A phenylalanine on a β-strand marks this site on the DUF6314 family protein from Comamonas odontotermitis, with leucines and aromatic side chains nearby. The binder is a 63-residue minibinder. All structures and outcomes described here are computed, not measured.

Target: MPGAEGIQVTAPRLPDAAADLQAALLRYFSGPWRFTRTMRGADELAIGEAVGEALFQPGDANQLRYQESGQLQLANGERPLSFSRRFNYRMEGDTVRVDFADGLQAGQPYQHYRYNPQQKALLPVQTHLCNLDRYDSRYELLDDTHFDLHTRIEGPHKHYLLHTRYCRLHKMAIPSPGEGVLGIVCGPPHLP

Starting binder: MEIEVDEEVVKKVAEEIKDDKQGRQVAFLLMDMAKHTNFDGEPTKEEIQILKRAGEIIIKEDQ

The two are predicted to dock like this:
Amino acid sequence: MPGAEGIQVTAPRLPDAAADLQAALLRYFSGPWRFTRTMRGADELAIGEAVGEALFQPGDANQLRYQESGQLQLANGERPLSFSRRFNYRMEGDTVRVDFADGLQAGQPYQHYRYNPQQKALLPVQTHLCNLDRYDSRYELLDDTHFDLHTRIEGPHKHYLLHTRYCRLHKMAIPSPGEGVLGIVCGPPHLP
Amino acid sequence: MEIEVDEEVVKKVAEEIKDDKQGRQVAFLLMDMAKHTNFDGEPTKEEIQILKRAGEIIIKEDQ
């Protein structure tokens, strides 16, 4: 049986240009995240905010099953709304395909990205069109524990920007009066 | 899956928000989210459906 370092999980790292990008993207996104989301309409008009948690779980080869849940506060609403949604991510070389996994469009394509290692960004391969609306989004991988997702929706009646900030959650040993109990914290992991 | 809502309330909400820039954008956002997002809890399901239906009325009238 290998020693302790043989069972140590490699900490997720930002994908770089020299790496196997498919494996690096899978490792980077895998696991639990906390997010905040702001939603603004035309002229920077606030329309909503959300907080929540997301999880990328292994699926089939090269696939991550994404789920998120949280609380949405609409600008004109009295109380928060609980929500959840699912997507399927498939990493293929330097590209990422995202399909709907919930709702009436389950199984249909949603977004398709290519990773740019210089910008540390997933950039759309093509604009997603739905009727007369254009959906453009990008991921910005800020560091080992943070990424942003920016989404722009433009159409005859729709003009909004969504900005979701993700922070990786990880377990760490937290001393307690009794036994060592694993806590869940947000931010850079404690590296060995 | 849609839930039944009072159509008179929908029409009233549509009238209240059609000239409300923020209210219109909220309704349109909910229409998009309903395609792939699950909302839980009551009366929030009814409220979401009302706003979604109001947005549909406003879009139809704007065309």

The binder's second helix lays V26, L29, L30 and M33 against target M39, I47, L72, L74 and Y160. A short binder strand pairs with target S82 and S84, while binder T37 and F39 rest on that phenylalanine, F83. Each step edits the current lead, initially this design.

The first step is T37E+I48V, and predicted affinity falls sharply. Binder T37, in the loop before the strand, had touched target F83, and I48 in the third helix had touched target L81. A charge beside the aromatic ring may be unwelcome, but the variant has no reliable pose to inspect.

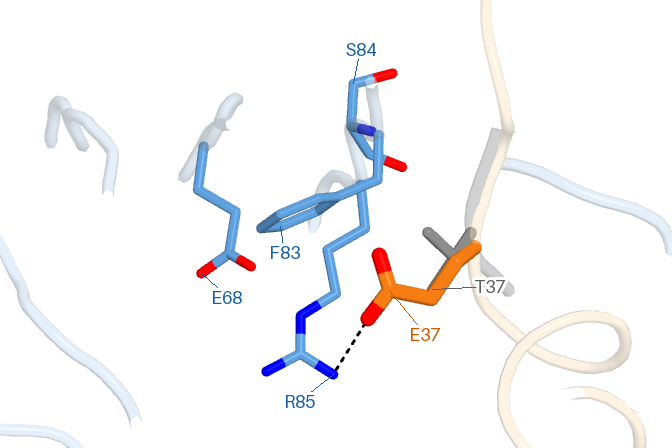
T37E beside target F83, S84 and R85, with the old side chain gray, the new one orange and target residues blue. Dashes in these pictures mark polar contacts in a single prediction; the text counts only contacts that most of the models share.

With K21I+D32I, both in the second helix, the modelled interaction gets much weaker. Binder K21 had formed a salt bridge with target D43, while D32 bonded to target K158 and Y135. Isoleucine can make none of these bonds, which may explain why no convincing pose emerges.

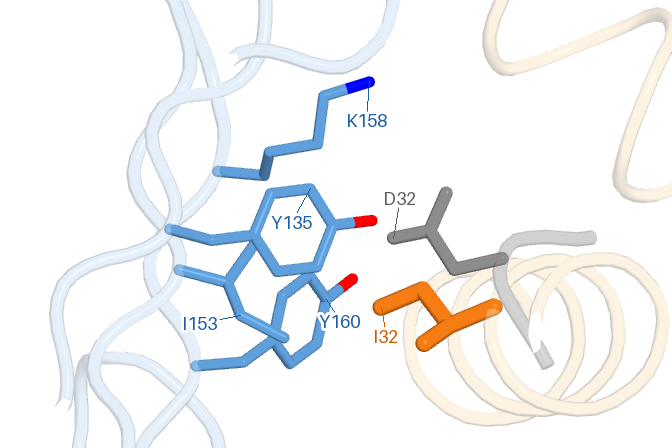
D32I near target Y135, I153, K158 and Y160.

L30D+K35G also lowers predicted affinity greatly. Aspartate puts a charge where leucine met target L74. Glycine removes a lysine close to the like-charged target K158, but may loosen the second helix. With the pose uncertain, neither explanation can be checked.

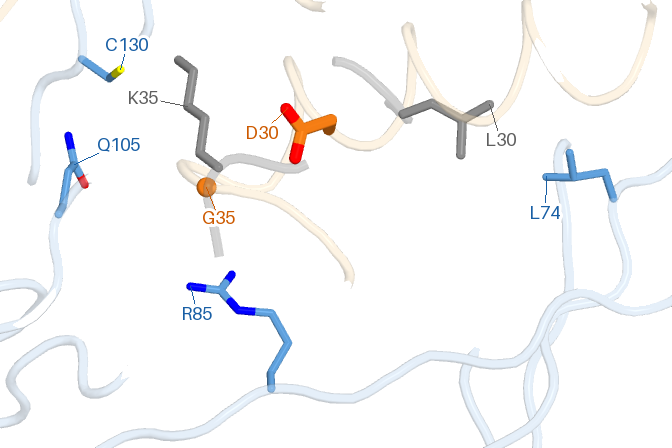
L30D and K35G with target L74, R85, Q105 and C130.

Next comes V26I+P43E, and predicted affinity rises sharply. Isoleucine in the second helix keeps valine's partners, target I47, L74 and N76, and its extra carbon may fill the space better. Position 43, in the third helix, only grazes target R79 before and after. Binder H36 also gains contact with target F87, and F39 with target L81. The edits cannot be credited separately, and both enter the current lead.

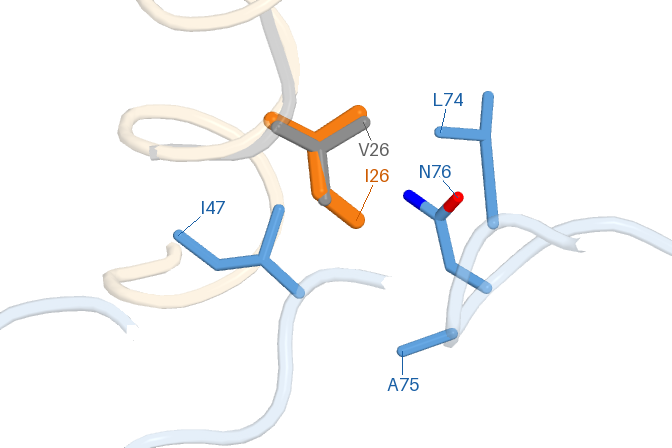
V26I among target I47, L74, A75 and N76.

K21R+N38S+I59E leaves predicted affinity about the same. Arginine forms a salt bridge with target D43, which lysine lacks in the current lead. Serine keeps the strand pairing with target S84 but loses a hydrogen bond to target D102, and glutamate in the third helix largely lets go of target H157. These changes may cancel or simply matter little, and none is kept.

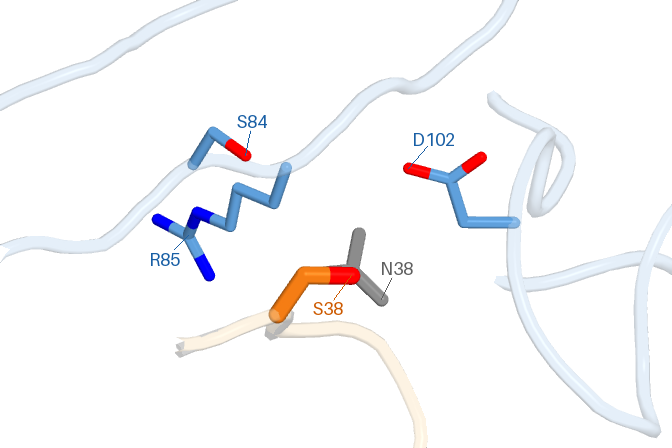
N38S beside target S84, R85 and D102.

After L29F+K35E+F39K, predicted affinity is far lower. Phenylalanine at 29 retains leucine's contacts and adds target L74, while glutamate at 35 trades a hydrogen bond to target Y135 for one to the backbone of target L104. Lysine at 39 abandons target L72, L81 and F83. Losing that hydrophobic cover is a plausible cause, though binder M33 also leaves target L72, perhaps displaced by the bulkier ring at 29.

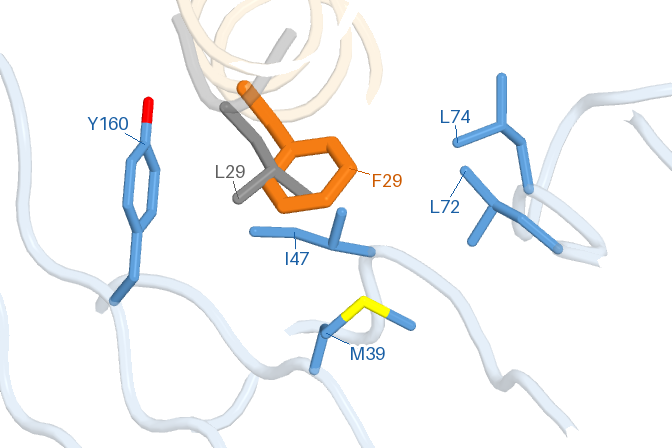
L29F among target M39, I47, L72, L74 and Y160.

Predicted affinity increases with L30I+H36N+D40H. Isoleucine preserves the nonpolar contact with target L74. Asparagine, late in the second helix, keeps target F100 but gives up R85 and F87. On the strand, histidine retains the pairing with target S82, extends its packing to target F83 and S84, and hydrogen-bonds to the latter. Binder E43 and E47 gain contacts with target R79 and L81, respectively. The broader strand contact may explain the gain, though no edit is isolated. This becomes the current lead.

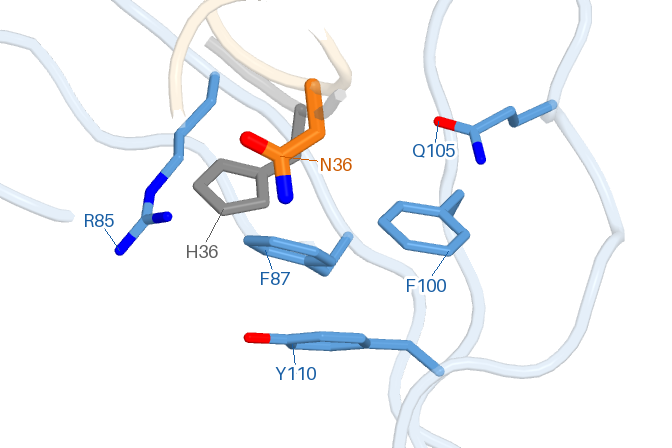
H36N near target R85, F87 and F100.

K21L+N38S+E47T makes no clear difference to predicted affinity. Leucine touches target L45 as lysine did, and serine drops the bond to target D102. Threonine in the third helix still meets target L81, but target R79 loses its bonds to binder positions 43, 44 and 47. That polar network appears dispensable, and the current lead stands.

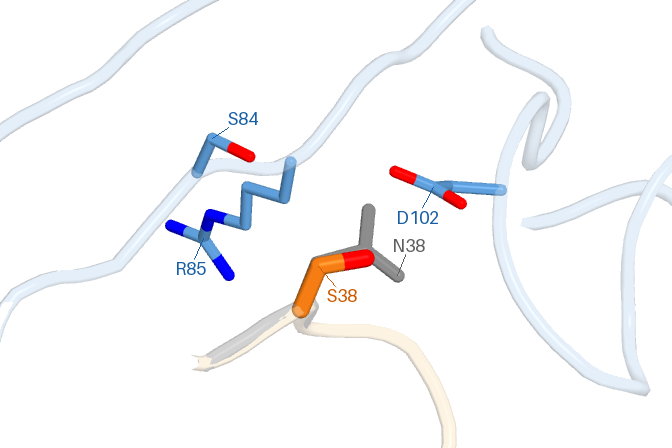
N38S with target S84, R85 and D102.

For M31K+N38S, the modelled interaction holds steady. Position 31 in the second helix has no lasting target contact with either side chain. Serine preserves the pairing with target S84, which probably matters more than the lost bond to target D102.

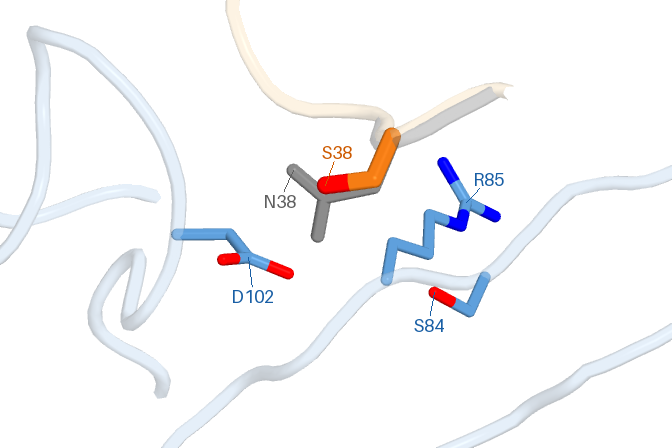
N38S next to target S84, R85 and D102.

E16I+K21L+E47T likewise leaves predicted affinity level. Position 16, in the first helix, stays off the interface. The other edits retain target L45 and L81, and the bonds to target R79 again vanish without evident cost.

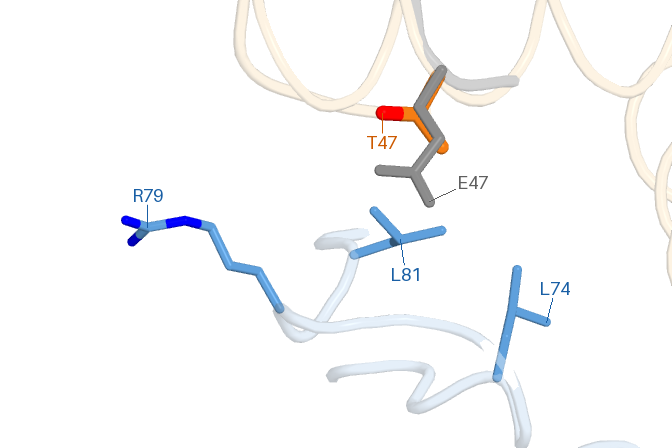
E47T near target L74, R79 and L81.

With H40R+E47K+I59M, predicted affinity is essentially unchanged. Arginine keeps the backbone pairing with target S82 but loses histidine's additional contacts, which cautions against crediting histidine alone for the earlier gain. Lysine gives up the salt bridge to target R79, and methionine takes over isoleucine's contact with target H157.

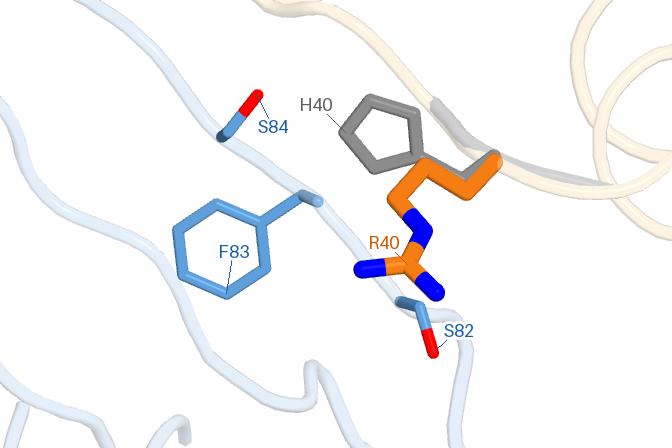
H40R along target S82, F83 and S84.

N38S+I48V+G55A neither raises nor lowers predicted affinity appreciably. The strand pairing survives, valine only brushes target L81 as isoleucine did, and position 55 in the third helix stays clear of the target. Tolerance of I48V here points to T37E as the likelier problem in the first step, although the background differs.

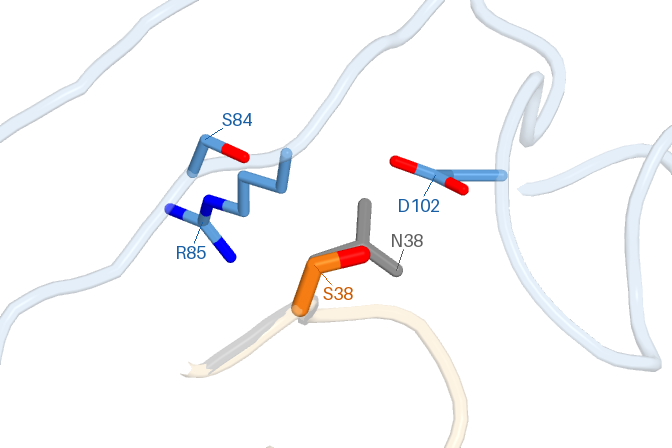
N38S alongside target S84, R85 and D102.

Q25E+N38G+F39M makes the modelled interaction much weaker. Glutamate in the second helix settles against target I47, where glutamine made only glancing contacts. Glycine still pairs with target S84 but may make the strand too flexible. Methionine holds target F83 and loses L72. The misplaced charge, the looser strand or the missing ring could each contribute.

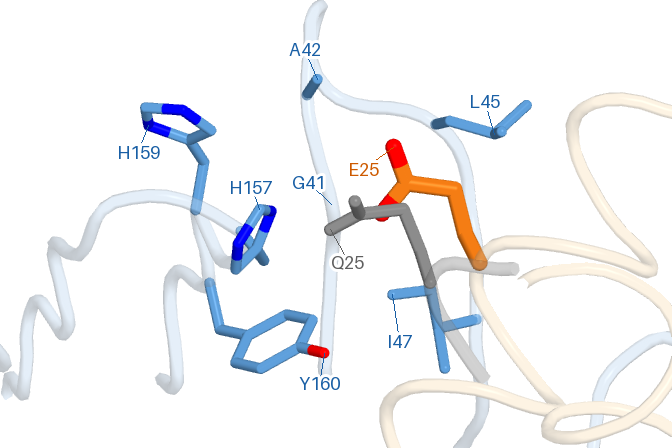
Q25E near target L45, I47, H157 and Y160.

Predicted affinity stays put with K12E+M31K. Neither helical position contacts the target steadily, before or after. Binder F39 slips off target L72 here too, so that loss alone is unlikely to explain the preceding fall.

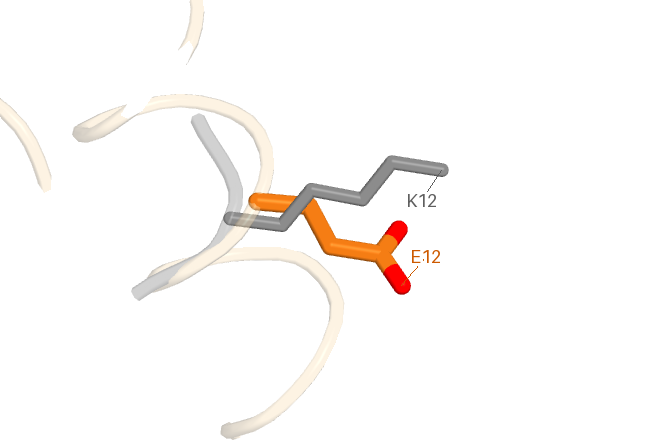
K12E, with no target residue close enough to be drawn.

E46K+I59E, both in the third helix, gives much the same predicted affinity. The charge reversal at 46 lies away from the target, and glutamate at 59 loosens the contact with target H157, apparently a minor one.

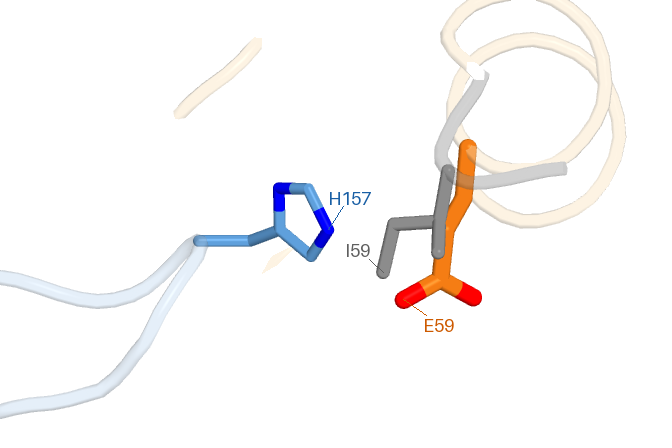
I59E beside target H157.

Under K21L+N38S, the modelled interaction is again comparable. Leucine keeps target L45, and this time serine bonds to target D102 as well as S84. Since position 21 accepts leucine in this background, D32I is the stronger suspect in the second step.

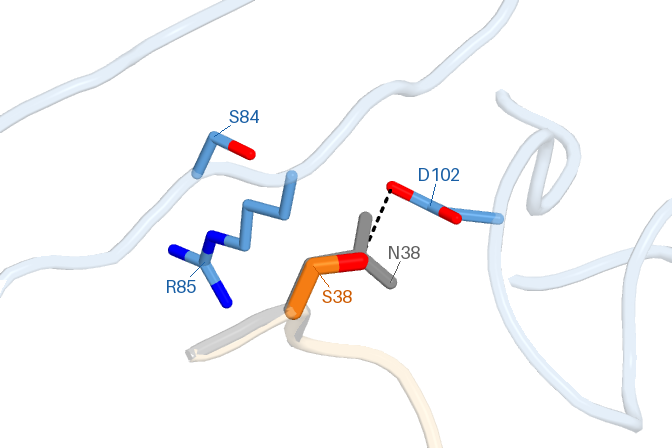
N38S close to target S84, R85 and D102.

K21L+E47T leaves predicted affinity where it was. Contacts with target L45 and L81 persist while the bonds to target R79 disappear, consistent with nonpolar contact being sufficient at these edges. The current lead is retained.

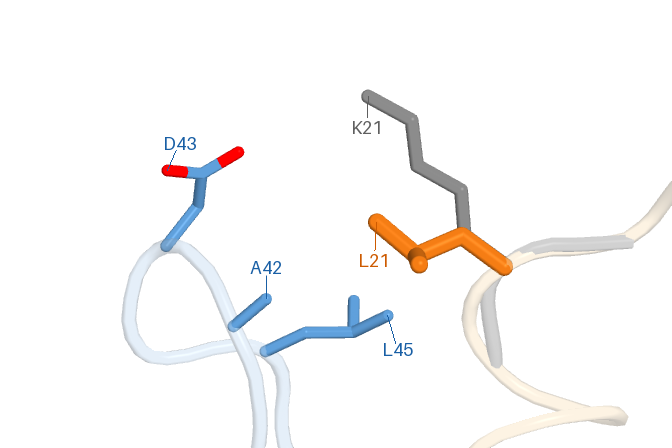
K21L near target A42, D43 and L45.

The best design overall carries V26I+L30I+H36N+D40H+P43E. Its predicted affinity is far higher than the starting binder's, and its interface is modelled with confidence.

Final binder: MEIEVDEEVVKKVAEEIKDDKQGRQIAFLIMDMAKNTNFHGEETKEEIQILKRAGEIIIKEDQ

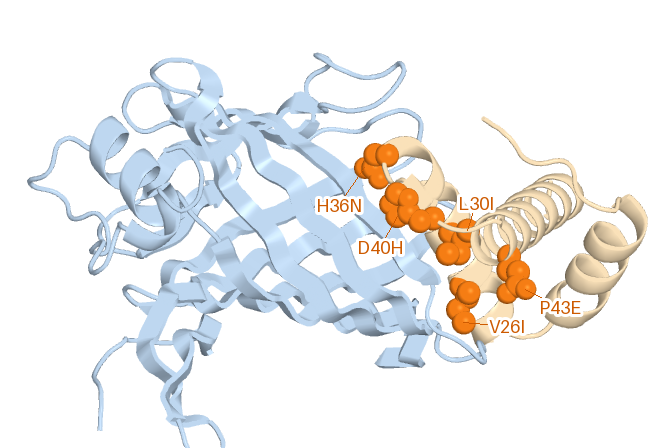
The final complex, with the target pale blue, the binder pale orange and side chains that differ from the start as orange spheres.

The predictions favor a nonpolar helix face beside a paired strand. Binder I26, L29, I30 and M33 supply aliphatic side chains for target M39, I47, L72, L74 and Y160. Binder positions 38 and 40 pair with target S84 and S82 through their backbones, accepting asparagine or serine at 38 and histidine or arginine at 40. Around target F83, the models favor an uncharged residue at binder position 37 and phenylalanine at 39. They also support keeping binder D32 opposite target K158, and a polar residue such as asparagine at 36 against target F100. Binder positions 21, 47 and 59 tolerate varied chemistry.

The edits to avoid are new charges at binder positions 25, 30, 37 or 39, glycine at 35 or 38, extra bulk at 29, and loss of the aspartate at 32 or the ring at 39. Each appears in a combination with much lower predicted affinity, so its individual cost remains an inference.